Mutating a minibinder against globin CTT-IX

The starting design is a 63-residue minibinder, two helices joined by a loop, with no reliably predicted placement on its target, globin CTT-IX from Chironomus thummi thummi. All structures and binding outcomes here are computed rather than measured.

Target: DPVSSDQANAIRASWAGVKHNEVDILAAVFSDHPDIQARFPQFAGKDLASIKDTGAFATHAGRIVGFISEIVALVGNESNAPAMATLINELSTSHHNRGITKGQFNEFRSSLVSYLSSHASWNDATADAWTHGLDNIFGMIFAHL

Starting design: MTKEERRKALEKAIEKAEKEIEEEREAQKKAGGNPNIMSMEELFLYFELMKLYMKLMRLDAED

Structure prediction before any mutation:
């Protein structure tokens, strides 16, 4: 089911308030879920304080926030999501990539929502909007992986 | 930036992302990982690549 206009507005407004905190967002994800940190070879097993101020960490934070910003742009206008999913499937096939566990993404999105709940304007309606929007977009993307 | 300059910037970013994906796969092999399983880092690089191709398609569609 598509998100409503009110839900899309809530998602974009809450994201706009926090998206500039790229490094802090990734640091919060790793702090909440060390098993996610372990899946990044450059950061696995390292003390978060020692990597947080590095250029590599900033680069990864910017990619992750940029990805979420693309997801946020798609909510309420999911016409582009099948094309993105098709491209990722074709690239995965041509490069012999295989799937990932949905559990890893559920952990990541849970930590992202937790960060938003602590750092953005937040209420039950906004939380519901994010859950609904992410379910829609990731459902379409992962159906083609 | 002109349309052509924007196109070249996107193409360069695409080439960079493709190179980083290959480097991540090689790093996983050297660390003893299964090359048939995509890491979180590799997947987000593919999402970056997807974003760049979508921008390129939108650019080429401009009249």
């Amino acid at each position: 089911d598509p998100v409503s206009s009110d839900q899309a507005n809530a998602i974009r407004a809450s994201w706009a308030g926090v998206k500039h905190n790229e490094v802090d967002i990734l640091a919060a994800v790793f702090s909440d879920h060390p098993d996610i940190q372990a899946r990044f070879p450059q950061f696995a097993g390292k003390d978060l304080a020692s990597i947080k101020d590095t250029g590599a960490f900033a680069t990864h934070a910017g990619r992750i926030v940029g990805f979420i910003s693309e997801i946020v742009a798609l909510v309420g206008n999911e016409s582009n999501a099948p094309a993105m999913a098709t491209l990722i499937n074709e690239l995965s096939t041509s490069h012999h990539n295989r799937g990932i566990t949905k559990g890893q993404f559920n952990e990541f999105r849970s930590s992202l929502v937790s960060y938003l709940s602590s750092h953005a304007s937040w209420n039950d309606a906004t939380a519901d909007a994010w859950t609904h929007g992410l379910d829609n977009i990731f459902g379409m993307i992962f159906a083609h992986l | 930036m002109t349309k052509e300059e924007r196109r070249k910037a996107l193409e360069k970013a695409i080439e960079k992302a493709e190179k980083e994906i290959e480097e991540e796969r090689e790093a996983q092999k050297k660390a003893g990982g299964n090359p048939n399983i995509m890491s979180m880092e590799e997947l987000f690089l593919y999402f970056e690549l997807m974003k760049l191709y979508m921008k390129l398609m939108r650019l080429d569609a401009e009249d």

Each round mutates the current lead, and only improvements are carried forward.

Round 1. The Met50→Leu variant is predicted to bind better than the start and becomes the current lead. The binder now has a defined pose, with Leu50, on its second helix, against target Phe67, Leu87, Ile88, Leu91 and Ile141. Branched leucine probably fits this hydrophobic patch better than flexible methionine.

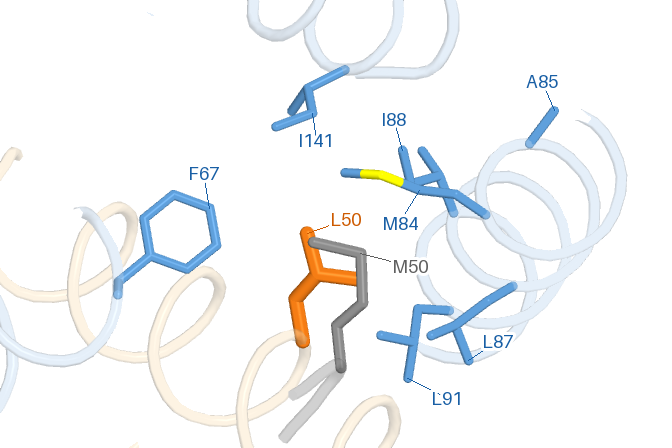
Met50→Leu near target Phe67, Leu87, Ile88 and Leu91, with the old side chain gray, the new one orange and target residues blue. The close-ups each come from a single predicted structure, whose polar contacts are dashed; the text counts only contacts that most of the models share.

Round 2. Leu49→Tyr, computed call: worse. Leu49, on the second helix, rests on target Leu91, whereas the variant has no dependable pose. The larger, more polar side chain may not fit there.

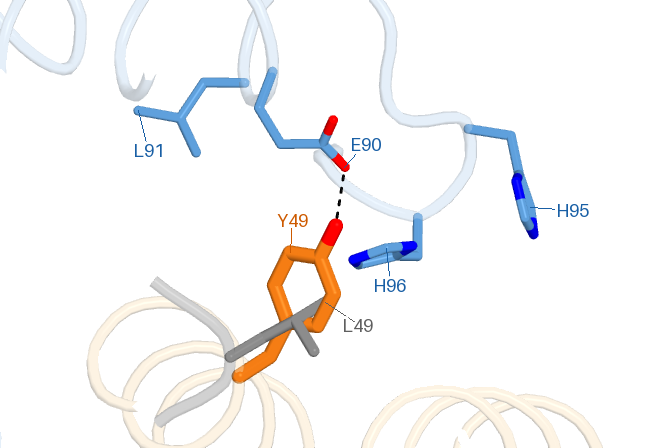
Leu49→Tyr near target Glu90, Leu91 and His95.

Round 3. Arg25→Glu, predicted binding outlook: likely negative. On the first helix, Arg25 touches target His95 and Arg98 and hydrogen-bonds to the His95 backbone. Reversing its charge should relieve repulsion from Arg98, yet the pose becomes uncertain, perhaps because glutamate cannot replace those contacts.

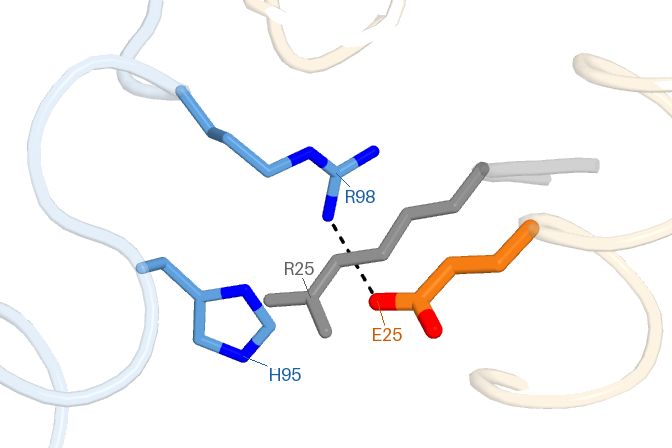
Arg25→Glu beside target His95 and Arg98.

Round 4. According to the prediction, Glu20→Gln/Phe47→Met/Tyr53→Met binds worse than the current lead. In the lead, Glu20 forms a salt bridge with target Arg63, Phe47 meets target Phe67, Phe105 and Phe138, and Tyr53 covers target Leu87 and Leu91. The variant has no settled placement, and no single mutation can be blamed.

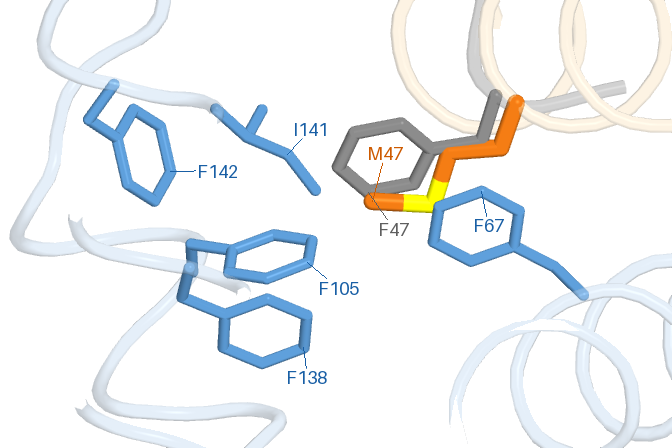
Phe47→Met among target Phe67, Phe105 and Phe138.

Round 5. Glu24→Trp, modelled call: worse. Glu24, on the first helix, only grazes target Pro41, yet tryptophan leaves the pose unresolved. So light a contact does not explain the loss.

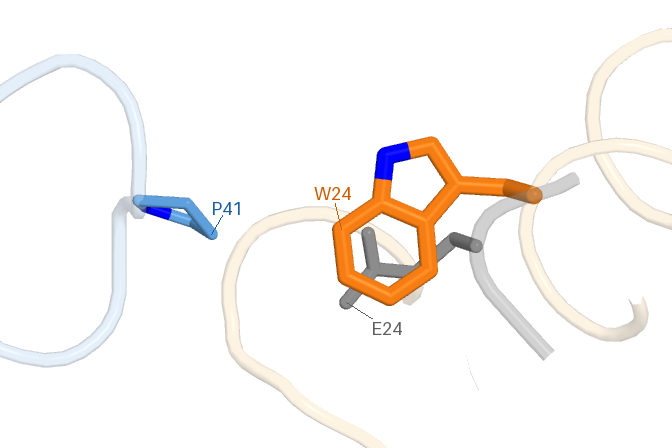
Glu24→Trp beside target Pro41.

Round 6. Met54→Phe, computed binding outlook: likely positive. This second-helix position keeps target Glu70, Leu74 and Met84 while trading Phe67 for Leu87 and Ile88, suggesting that the ring fills the hydrophobic surface more fully. Binder Lys55 gains a salt bridge to target Glu70, though binder Arg25 loses target His95. The mutation is kept.

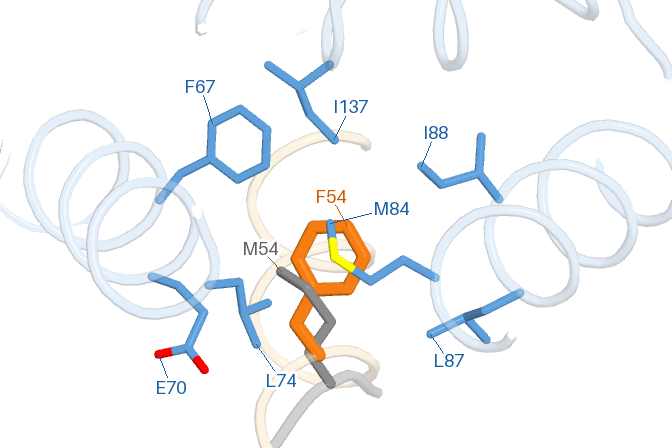
Met54→Phe among target Leu74, Met84, Leu87 and Ile88.

Round 7. The Lys51→Gln variant is expected to bind worse than the current lead. Both side chains reach from the second helix to target Gly66, Phe67 and Glu70. Binder Glu48 gains a salt bridge to target Arg63, but binder Lys55 loses its bridge to Glu70. Positive charge near that glutamate seems to matter.

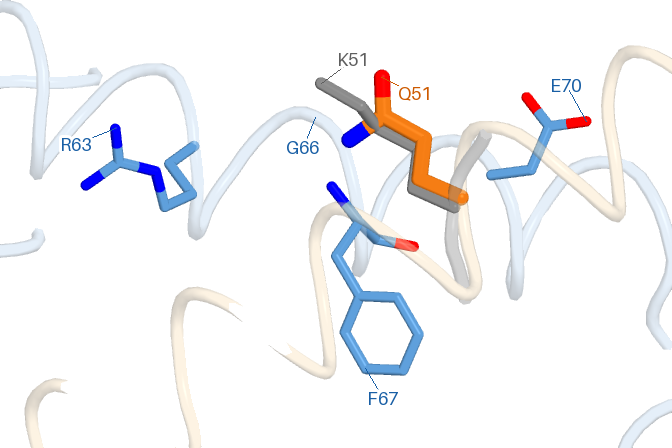
Lys51→Gln near target Gly66, Phe67 and Glu70.

Round 8. Met38→Tyr/Phe47→Trp/Arg58→Tyr, predicted call: far worse. In the lead, loop residue Met38 touches target Ile100 and shares a backbone hydrogen bond with target Gly99, Phe47 sits among the target's phenylalanines, and Arg58 forms a salt bridge with target Glu70. The variant cannot be placed reliably. Crowding and lost charge are both plausible causes, but cannot be separated.

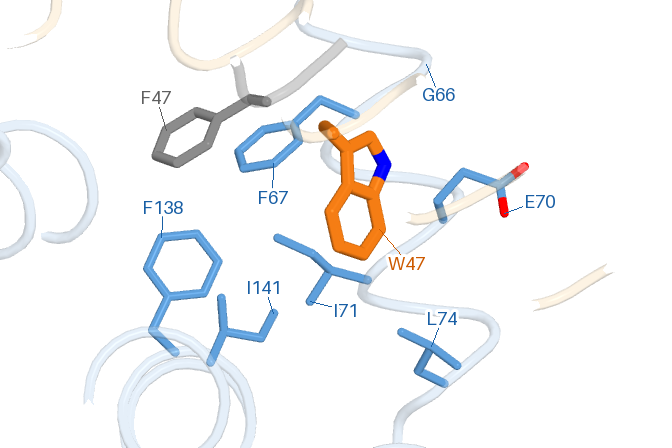
Phe47→Trp near target Phe67, Phe138 and Ile141.

Round 9. Phe54→Lys, modelled binding outlook: likely negative. Lysine makes a salt bridge with target Glu70 but gives up the ring's contacts with Leu74, Met84, Leu87 and Ile88, and the binder shifts. The charge pair apparently cannot repay the lost hydrophobic packing.

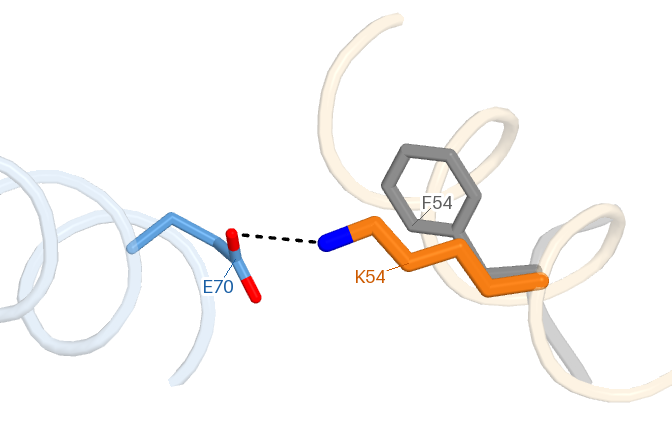
Phe54→Lys beside target Glu70, with the old binder laid onto the new pose.

Round 10. The prediction has Phe47→Asn binding far worse than the current lead. Phe47, midway along the second helix, nestles against target Phe67, Phe105 and Phe138, and with asparagine no convincing pose remains. This isolated change suggests that the aromatic cluster needs a sizeable nonpolar partner.

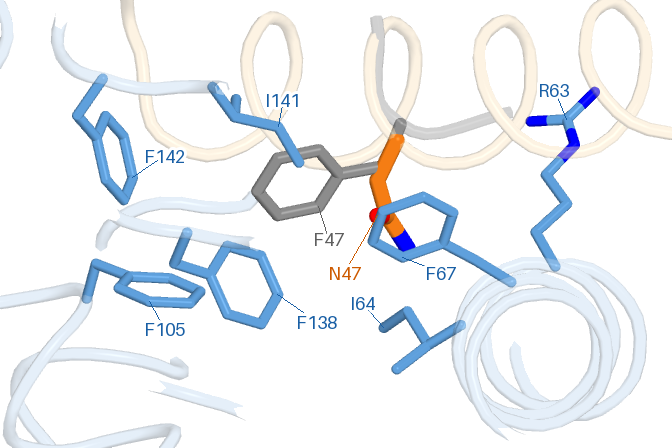
Phe47→Asn near target Phe67, Phe105 and Phe138, with the variant laid onto the earlier pose.

Round 11. Pro35→Ile, computed call: no real difference. The backbone of loop residue Pro35 hydrogen-bonds to target Arg98, which isoleucine merely brushes. Binder Leu50 picks up target Ile88, possibly offsetting that loss. Proline stays.

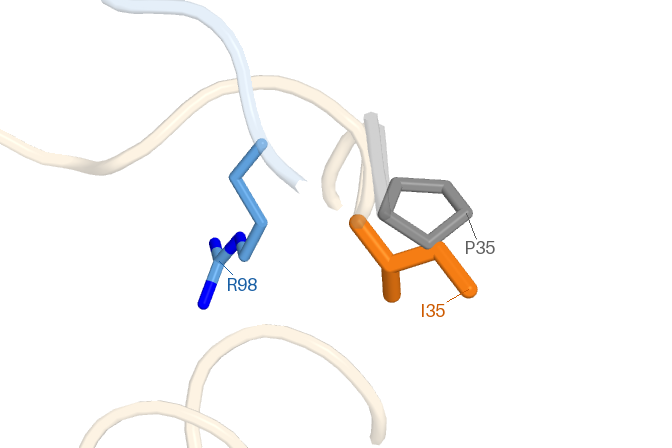
Pro35→Ile beside target Arg98.

Round 12. Gly33→Tyr/Glu41→Ala/Ala61→Gln, predicted binding outlook: likely positive. Gly33 and Ala61 have no lasting contacts, whereas Tyr33, in the loop, leans on target Arg39, and Gln61, ending the second helix, hydrogen-bonds to target Asn80. Early in that helix, Ala41 keeps target Phe40 but loses glutamate's hydrogen bond to target His60. Binder Gln28 also gains hydrogen bonds to Arg39. The credit cannot be divided, and all three mutations are kept.

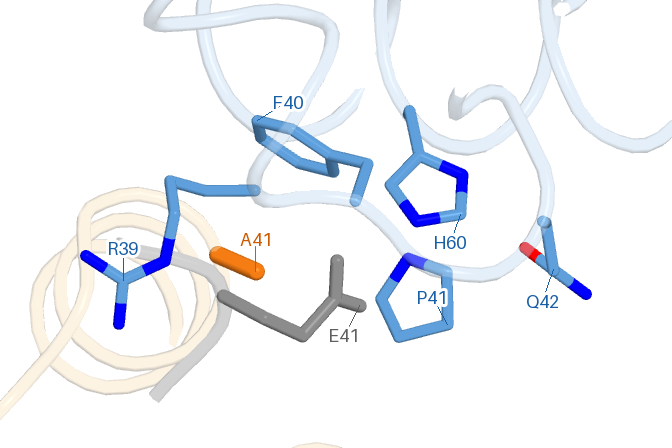
Glu41→Ala near target Arg39, Phe40 and His60.

Round 13. The Tyr46→Phe variant is predicted to bind better and becomes the current lead. This second-helix ring loses its hydrogen bond to target Ser92, but now packs against Ser92 and His95 as well as Leu91 and Leu145. Binder Met38 also reaches target Leu145. The ring may seat more snugly without its hydroxyl.

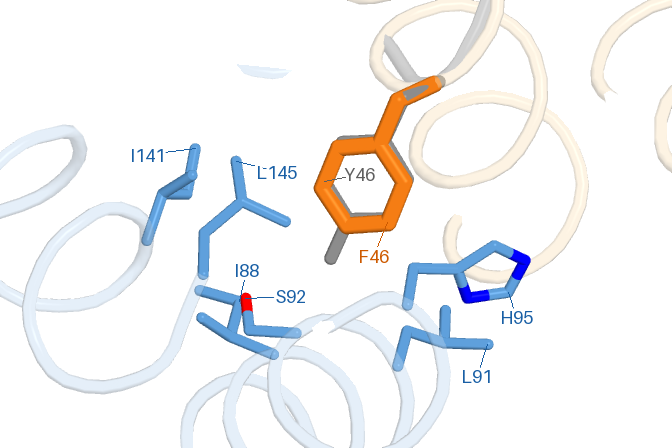
Tyr46→Phe among target Leu91, Ser92, His95 and Leu145.

Round 14. Glu20→Asp, modelled call: worse. The salt bridge to target Arg63 survives, but the shorter side chain may pull the first helix out of position. Binder Ile21 and Arg25 gain target His95, while binder Gln28 loses a hydrogen bond to target Arg39, and binder Met38 and Leu43 lose target Leu145 and Phe105, respectively.

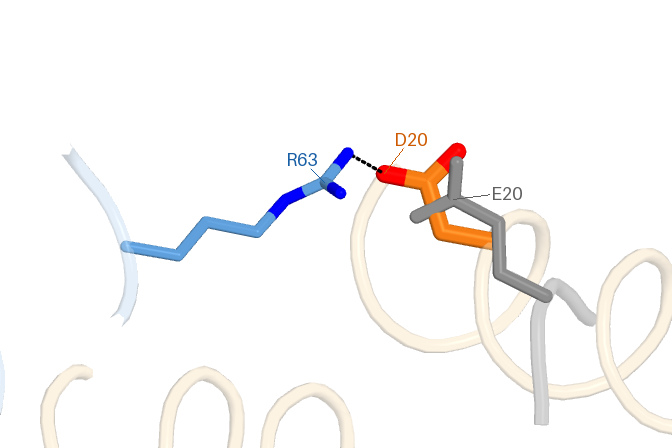
Glu20→Asp beside target Arg63.

Round 15. Leu59→Asn, computed binding outlook: likely strongly negative. Leu59 has no persistent target contact, so the interface does not explain why the variant lacks a clear pose. Asparagine, a poor helix former, may destabilize the second helix.

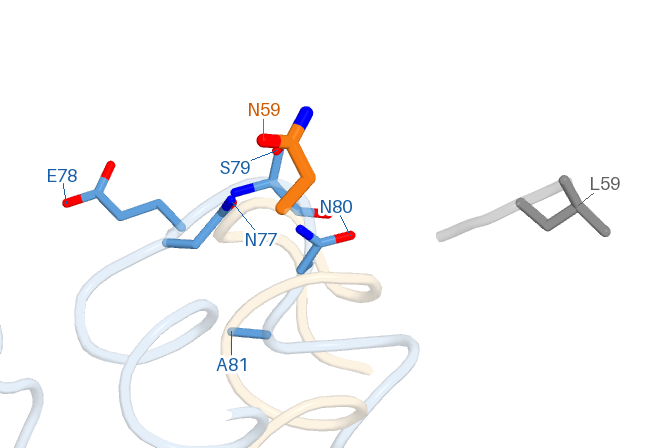
Leu59→Asn with target Asn77, Glu78 and Asn80, the variant laid onto the earlier pose.

Round 16. According to the prediction, Glu48→Gly binds far worse than the current lead. Glu48 lies against target Arg63, which glycine scarcely reaches, and binder Gln28 and Leu43 also lose contacts. Removing an acidic neighbour of Arg63 and loosening the middle of the second helix may both contribute.

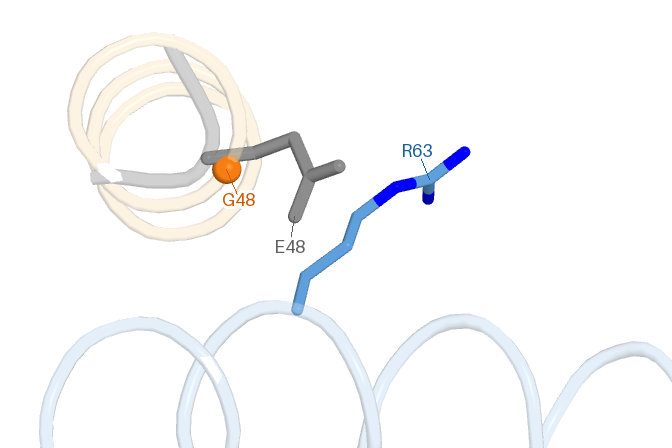
Glu48→Gly beside target Arg63.

Round 17. Phe46→Thr, predicted call: far worse. Threonine retains target Leu145 but loses Leu91, Ser92 and His95. Despite some gains elsewhere, binder Phe47 and Leu50 lose target Ile64 and Phe67, respectively. Threonine is probably too small for a space that either aromatic ring can fill.

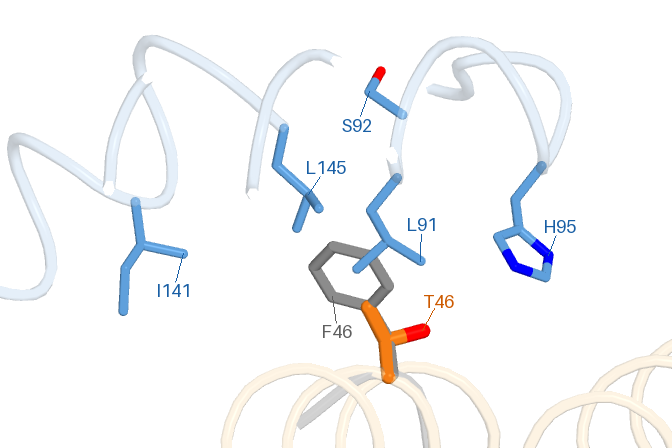
Phe46→Thr among target Leu91, Ser92, His95 and Leu145.

Round 18. Lys51→His, modelled binding outlook: likely negative. Histidine keeps lysine's contacts with target Gly66, Phe67 and Glu70, but binder Lys55 again loses its salt bridge to Glu70. As with glutamine, a largely neutral side chain seems a poor substitute beside this acidic residue.

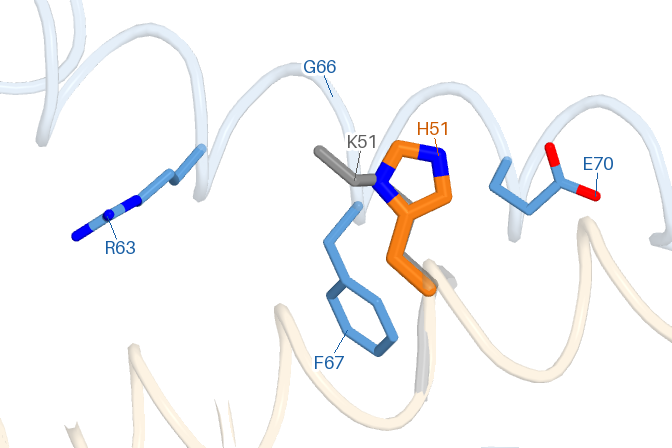
Lys51→His near target Gly66, Phe67 and Glu70.

The best design is the lead from round 13, carrying Gly33→Tyr/Glu41→Ala/Tyr46→Phe/Met50→Leu/Met54→Phe/Ala61→Gln. It is predicted to bind far better than the start, with a confidently modelled interface.

Final design: MTKEERRKALEKAIEKAEKEIEEEREAQKKAGYNPNIMSMAELFLFFELLKLYFKLMRLDQED

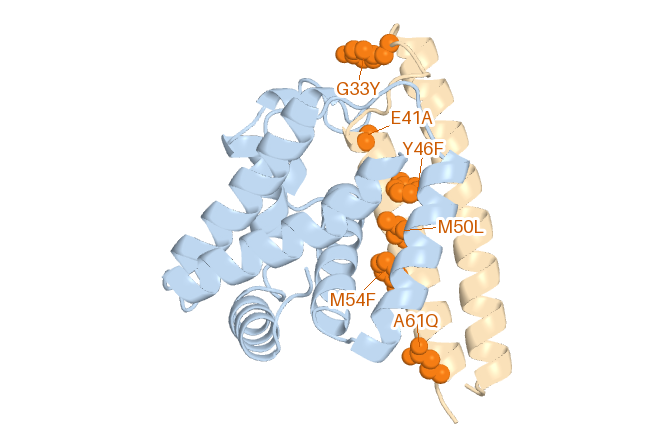
The final complex, with the target pale blue, the binder pale orange and side chains that differ from the start as orange spheres.

Against this target, the predictions favor a hydrophobic face on the binder's second helix: phenylalanine at 46 by target Leu91 and His95, phenylalanine at 47 in the aromatic cluster, leucine at 50 against target Phe67 and Ile88, and phenylalanine at 54 over target Leu74 and Met84. Around that face they favor complementary charges, with binder Lys51, Lys55 and Arg58 near target Glu70, and binder Glu20 and Glu48 near target Arg63, although Lys55 and Arg58 are untested on their own. Binder Tyr33, Ala41 and Gln61 are supported only as a set.

The predictions disfavor small polar or charged replacements for the binder's core rings, bulky aromatics at 24 and 49, a shorter acid at 20, charge reversal at 25 and loss of charge at 51. They also argue against poor helix formers in the second helix, even at a position with no lasting target contact.